A minibinder for a Pirellulaceae thioredoxin family protein

The target is a thioredoxin family protein from Pirellulaceae: MMTLDRELSGDRLSIVHFWATWNNVDKLMDVELHALRPDFYDVVNFLSMDTDDSDAWDFIQSCQVLNLPALGFFKGQSHLDTLIGLGERHVLAQAIRQWIKAAGGEPDDAREPPS

The starting binder is: PSEEEIEKYIKERREELKEVVEELREKFAKKLGVSPDDPEVKEMFETLAEGGKGLVEISAYFPEINWQYGVRMGYHALVDIYKERRRNQ

In silico complex, binder last:
């Protein structure tokens, strides 16, 4: 499993699918996310995390992953929200578009870097 | 759902719970280098099993409750608790 610290990059939205091998609904979520990937891959990082990895336990809890399937939204390393439950593809797409606008691309946010 | 359907659900899920708790106890023992028959380990996992029974019962009435995820969250908490006890000894 990839480490999230290195994959949660700067100013792009990252989406983390929290999953477990014993949770069959996660297979359905994976199908939906693969179908969505072509529409968003150039502006969104699609990532995943196995929730059975006990070394990641504190991180998973800090993201309020209270049930599976879950989809975490991040800007850099900042946790924005976690969606709980299986979503239909069009509902997930709408959520992704809303977070892209809110989190990543506004010129005002980009023009106020610390440097 | 009828009372009979609820009782059947709970009985079947409790059988699954026993398997999950046994799996997690063996995983714990392997990960931490301890005997799964250690009295402290057995007591911790008996506590986990009792919590799991409660989650199974609740899940019969609240379909969004994922009882297995809840039990596995408890497992991770037990790992942390056990490590903390060892640090303080």
């Amino acid at each position: 499993m990839m480490t999230l610290d290195r994959e949660l990059s700067g100013d792009r939205l990252s989406i983390v699918h929290f999953w477990a091998t014993w949770n069959n609904v996660d297979k359905l979520m994976d199908v939906e996310l693969h179908a969505l990937r072509p529409d968003f891959y150039d502006v969104v990082n699609f990532l995943s995390m196995d929730t059975d990895d006990s070394d990641a336990w504190d991180f998973i809890q800090s993201c309020q992953v209270l049930n599976l399937p879950a989809l975490g939204f991040f800007k850099g390393q900042s946790h924005l929200d976690t969606l709980i439950g299986l979503g239909e593809r069009h509902v997930l797409a709408q959520a992704i578009r809303q977070w892209i606008k809110a989190a990543g691309g506004e010129p005002d946010d980009a023009r106020e870097p610390p440097s | 759902p009828s009372e009979e359907e609820i009782e059947k659900y709970i009985k079947e899920r409790r059988e699954e719970l026993k398997e999950v708790v046994e799996e997690l106890r063996e995983k714990f023992a392997k990960k931490l280098g301890v005997s799964p028959d250690d009295p402290e380990v057995k007591e911790m996992f008996e506590t986990l099993a009792e919590g799991g029974k409660g989650l199974v019962e609740i899940s019969a009435y609240f379909p969004e409750i994922n009882w297995q995820y809840g039990v596995r969250m408890g497992y991770h908490a037990l790992v942390d608790i056990y490590k903390e006890r060892r640090r303080n000894q």

All structures and effects on binding described here are computed predictions rather than measurements.

The first trial makes the binder change H76→N, which is predicted to be harmful. In the binder's third helix, H76 hydrogen-bonds to the backbone of target T51 and rests against target S54 and W57. The smaller asparagine may fill this space less well, but the variant has no reliable pose to confirm it. The starting design remains the current lead.

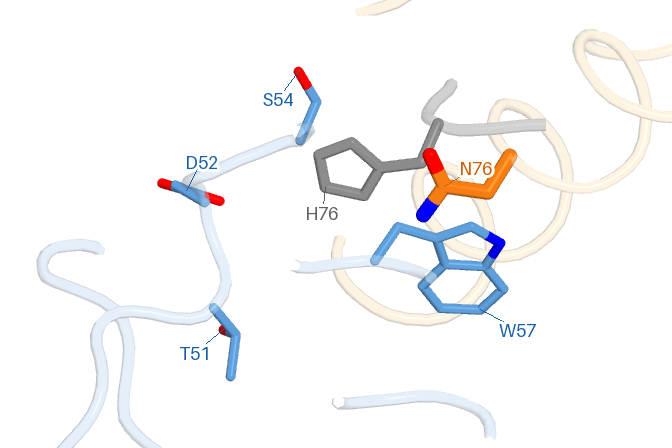
H76→N, with the old side chain in gray, the new one in orange, and target T51, D52, S54 and W57 in blue. Here and below, any dashes link polar atoms that lie close in one sampled model; the text goes by what most predictions agree on, which may be fewer bonds.

With N66→S, in the loop before the third helix, the modelled interaction gets stronger. Asparagine only grazes target W22, N23, N67 and L68, and serine grazes just W22 and N67. A smaller side chain may sit more easily here, though such faint contacts do not explain the gain. S66 is carried forward.

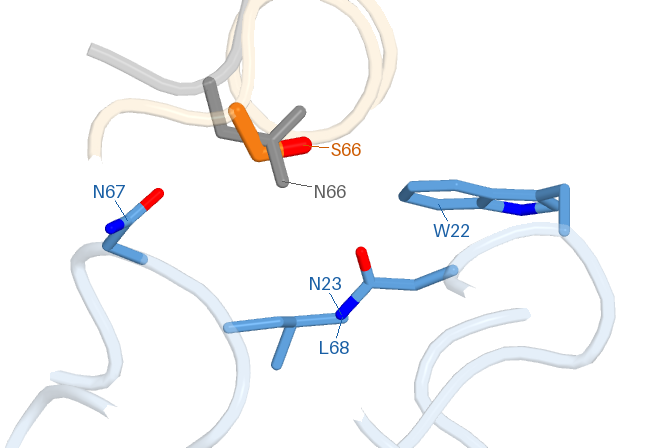
N66→S beside target W22, N23, N67 and L68.

The next trial, S66→N + Y69→T + M73→F, is predicted to be very harmful. In the current lead's third helix, Y69 lies against target W22, T51 and the V65 to L68 loop, hydrogen-bonding to the V65 backbone, while M73 meets target W57. Threonine cannot span the surface a tyrosine covers, which may be why the variant finds no dependable placement. The trial also undoes the helpful serine, so the blame cannot be assigned to one change.

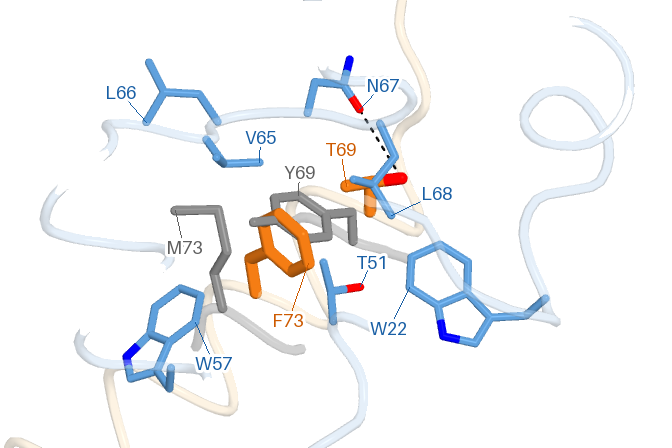
Y69→T and M73→F among target W22, T51, W57 and V65 to L68.

Q68→F + H76→N makes the modelled interaction much weaker. Binder Q68, in the third helix, rests on target W22, and H76 lies against target S54 and W57. The variant's position is uncertain. The loss agrees with the earlier result for H76→N, leaving the phenylalanine's own effect unknown.

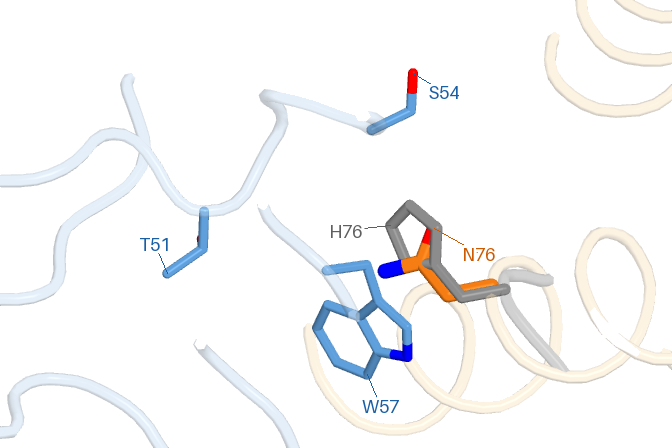
H76→N laid onto the earlier pose, with target T51, S54 and W57.

A large predicted loss follows K31→I + I65→M + Y69→R + R72→P. From the binder's first helix, K31 hydrogen-bonds to target S54, while I65 in the loop brushes target N67. Binder R72 lies on target W22 and forms a salt bridge with target D52. No credible new pose emerges. Proline removes that charge and probably distorts the third helix, and losing the Y69 ring may add to the damage.

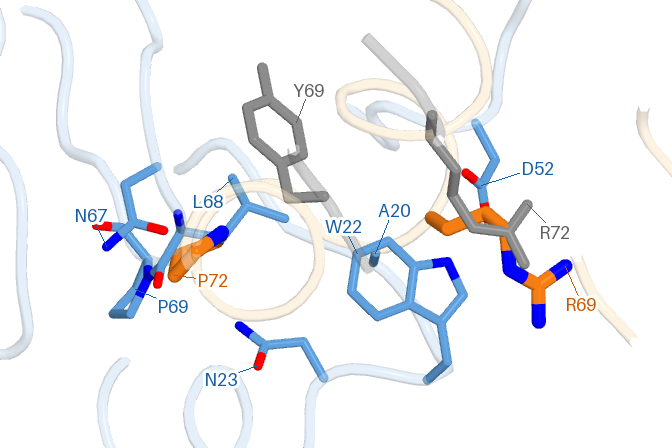
Y69→R and R72→P laid onto the earlier pose, near target W22, D52, N67 and L68.

The combination K42→I + E64→D + A77→Y + D80→K is predicted to be helpful. In the third helix, D80 holds a negative charge near target D58, and lysine turns that likely repulsion into a salt bridge. Y77 reaches target W57, whereas alanine has no lasting contact. Binder position 64 keeps its backbone hydrogen bond to target N67, and position 42, in the second helix, makes no steady contact either way.

Elsewhere, binder K27 and H76 gain bonds to target D52, and M73 a backbone hydrogen bond to target W57, while K31 loses its bond to target S54 and H76 its packing with target W57. The charge reversal and the new ring are plausible sources of the gain, though neither is tested alone. All four changes enter the current lead.

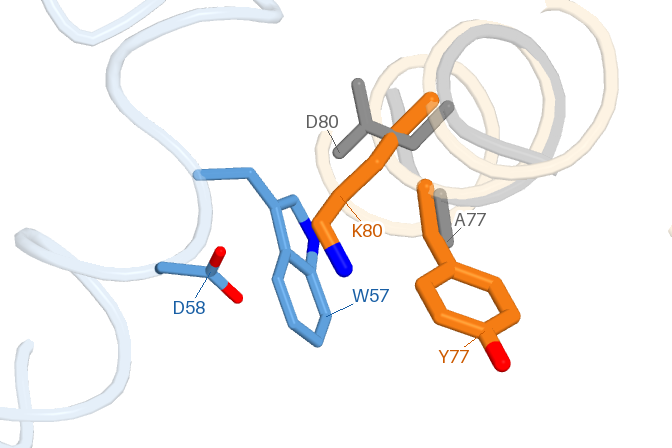
D80→K and A77→Y with target W57 and D58, the old binder laid onto the new pose.

Under K27→D + I65→L + Y69→S, the modelled interaction gets far weaker. The salt bridge from K27, in the first helix, to target D52 cannot form with aspartate, and serine is too small to replace the broad contact of Y69. Binder I65 has only a glancing contact to lose. These readings rest on the old contacts, since the variant cannot be placed reliably.

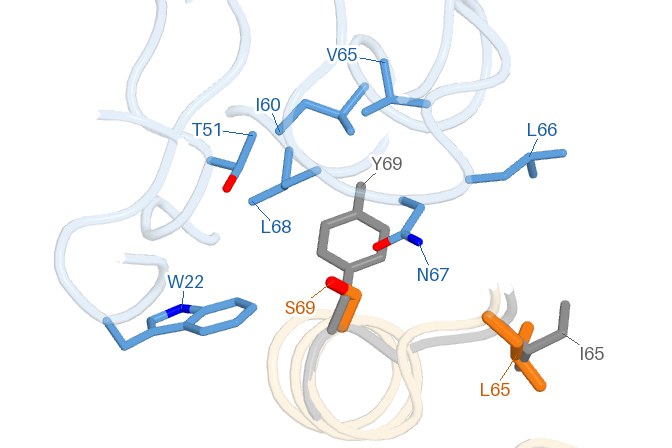
Y69→S and I65→L laid onto the earlier pose, with target W22, T51 and V65 to L68.

The trial Q68→F + M73→Q + H76→N strengthens the modelled interaction. F68 sets an aromatic ring against target W22. Q73 gives up methionine's packing on target W57 and I60, keeps the backbone hydrogen bond to W57, and adds a bond to the backbone of target T51. N76 loses histidine's bonds to target S54, but bonds to target D52 and the T51 backbone. Binder S66 now pairs backbone to backbone with target L66, R72 replaces K27 as the salt-bridge partner of target D52, and D64 loses its bond to target N67.

All three changes are kept. Two of them were predicted to be very harmful as a pair, so their value appears to depend on Q73, on the changes adopted in between, or on both.

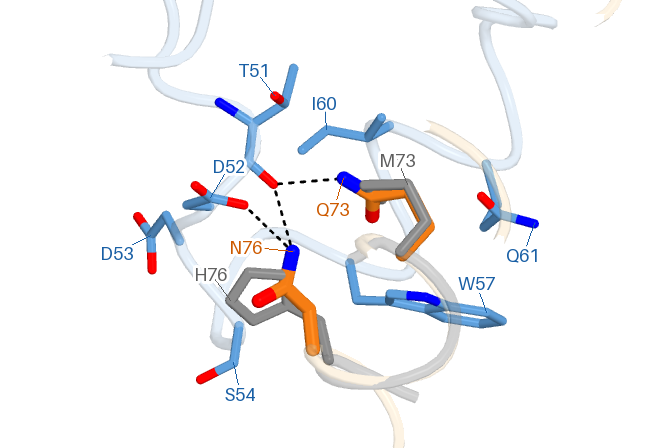
H76→N and M73→Q with target T51, D52, S54, W57 and I60.

E22→K + V79→I is predicted to be helpful, and both changes are retained. In the third helix, isoleucine rests on target S54 as valine does, offering a little more nonpolar surface. Binder position 22, in the first helix, has no stable contact before or after. The contacts leave the gain unexplained.

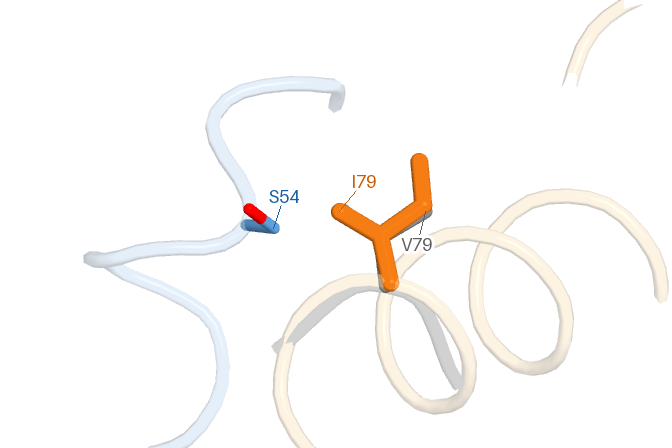
V79→I next to target S54.

With S66→G + N76→Q + K80→G, the modelled interaction becomes much weaker, and no trustworthy pose remains. Glycine at 80 removes the salt bridge to target D58. Glycine at 66 may loosen the loop that pairs with target L66, and glutamine may be too long for the bonds N76 makes to target T51 and D52.

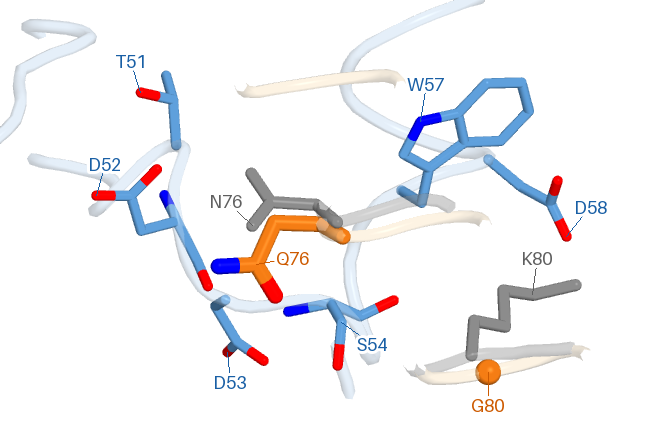
N76→Q and K80→G laid onto the earlier pose, with target T51, D52, S54 and D58.

The set I65→T + R72→E + N76→H is predicted to be strongly harmful. Glutamate puts a negative charge where arginine pairs with target D52, and histidine may upset the hydrogen bonds of N76 in that same patch. Binder I65 only skims target L66 and N67. Repulsion is a reasonable suspect, but the new contacts cannot be established.

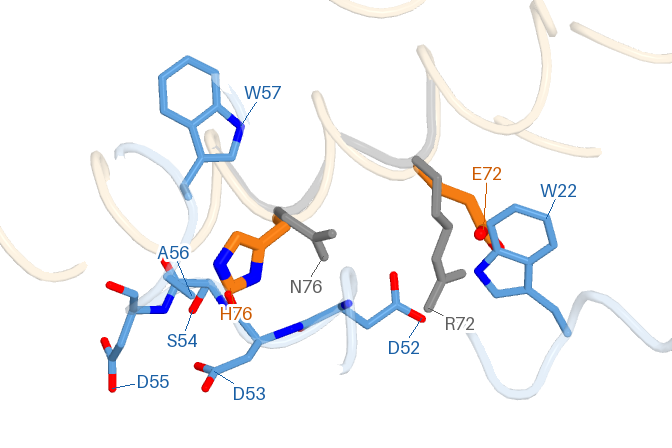
N76→H and R72→E laid onto the earlier pose, with target W22, D52, S54 and W57.

D64→H + F68→V + Q73→Y sharply weakens the modelled interaction and leaves the binder's placement in doubt. Valine probably covers less of target W22 than phenylalanine does, and tyrosine may crowd the spot where Q73 makes its backbone bond to target W57. Binder D64 lightly touches target L66, N67 and I84, and its share of the loss is unknown.

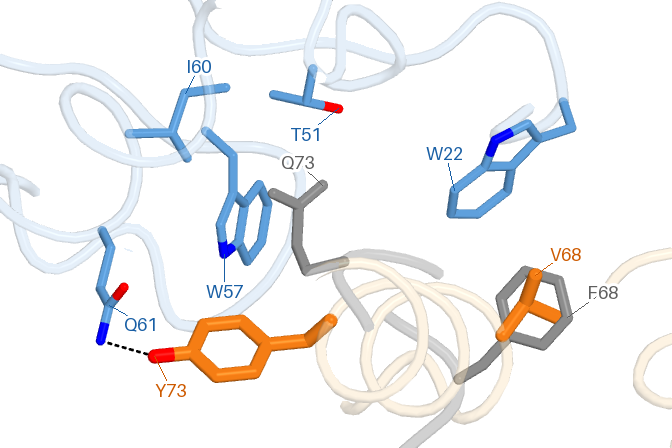
Q73→Y and F68→V with target W22, T51, W57 and I60.

For I65→F + S66→N + Y69→F, the predicted effect is harmful. F69 keeps the tyrosine's packing partners except target N67, and F65 merely brushes target L66. N66 hydrogen-bonds to target N67 but lacks serine's backbone pairing with target L66, in keeping with the earlier preference for serine. Unlike the earlier variants at 69, this one retains a defined pose, which suggests that the aromatic ring matters.

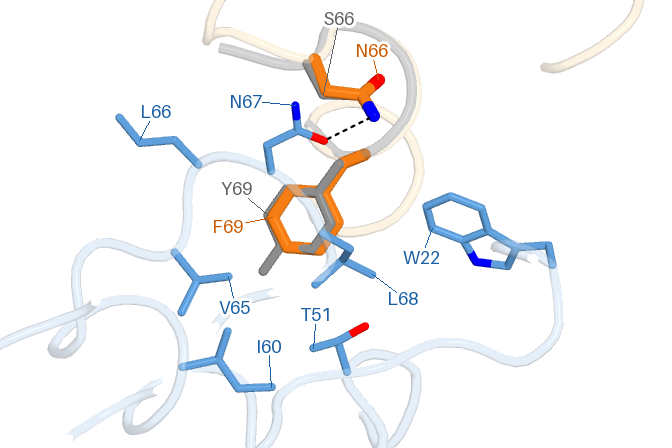
Y69→F and S66→N with target W22, T51 and V65 to L68.

After D64→E + I65→V + Y77→W + K80→L, the modelled interaction is far weaker. The two loop positions still make only light contact, and W77 lies on target W57 as tyrosine does. L80 also meets target W57, but the salt bridge to target D58 is gone. That is the clearest difference, hinting that nonpolar contact cannot replace the charge pair, though the other changes may contribute.

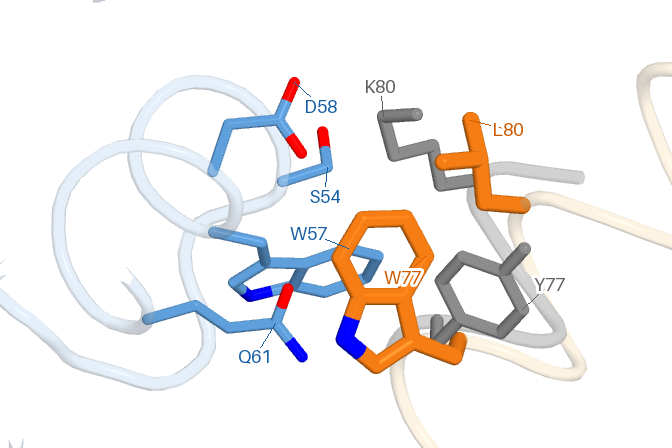
K80→L and Y77→W with target S54, W57, D58 and Q61.

The trial F68→V + Y69→M + Y77→M is predicted to be very harmful. It strips away the rings that face target W22, the V65 to L68 loop and W57, and yields no reliable pose. Since all three replacements are hydrophobic, flat aromatic shape seems to matter at one or more of these sites.

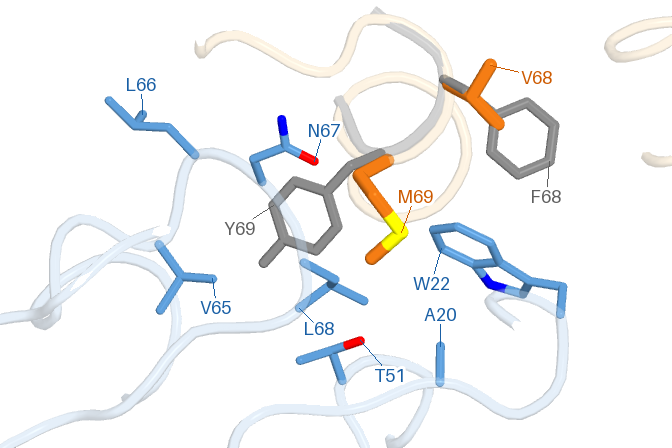
Y69→M and F68→V laid onto the earlier pose, with target W22, T51 and V65 to L68.

With G51→A + G70→L + L78→F, the modelled interaction gets stronger. L70, in the third helix, reaches target L66, adding a hydrophobic contact that glycine lacks, while N76 stops packing against target S54. Binder positions 51, in the second helix, and 78, in the third, have no steady target contact before or after. Replacing glycines may also stabilize the helices, so the credit may be shared. All three changes are kept.

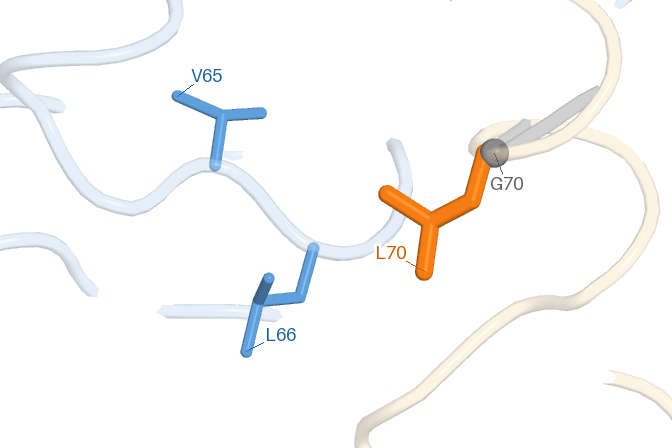
G70→L beside target V65 and L66.

This design is the best overall, with a predicted interaction far stronger than at the start: PSEEEIEKYIKERREELKEVVKELREKFAKKLGVSPDDPEVIEMFETLAEAGKGLVEISAYFPDISWFYLVRQGYNYFIKIYKERRRNQ

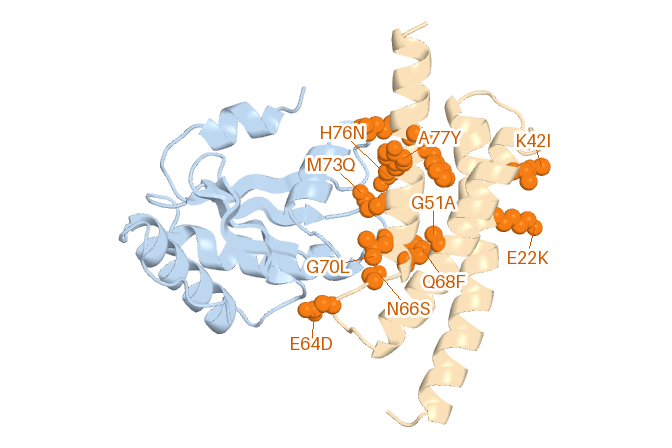
The final complex, with the target in pale blue, the binder in pale orange, and side chains that differ from the start as orange spheres.

The predictions favor a binder that meets this target with its third helix and the preceding loop. Aromatic side chains suit three positions: F68 against target W22, Y69 across W22, T51 and the V65 to L68 loop of the target, and Y77 against target W57. Positive charges at 72 and 80 answer target D52 and D58. A small serine at 66 goes with backbone pairing to target L66, and L70 and I79 add aliphatic contact with target L66 and S54. The amides Q73 and N76 suit the patch around target T51, D52 and W57, although N76 is favored only in company with other changes.

The predictions weigh against designs that lose the ring at 69, drop the positive charge at 72 or 80, or put proline or glycine into the contact helix. Most of these preferences come from changes made together, so they are best applied as a set.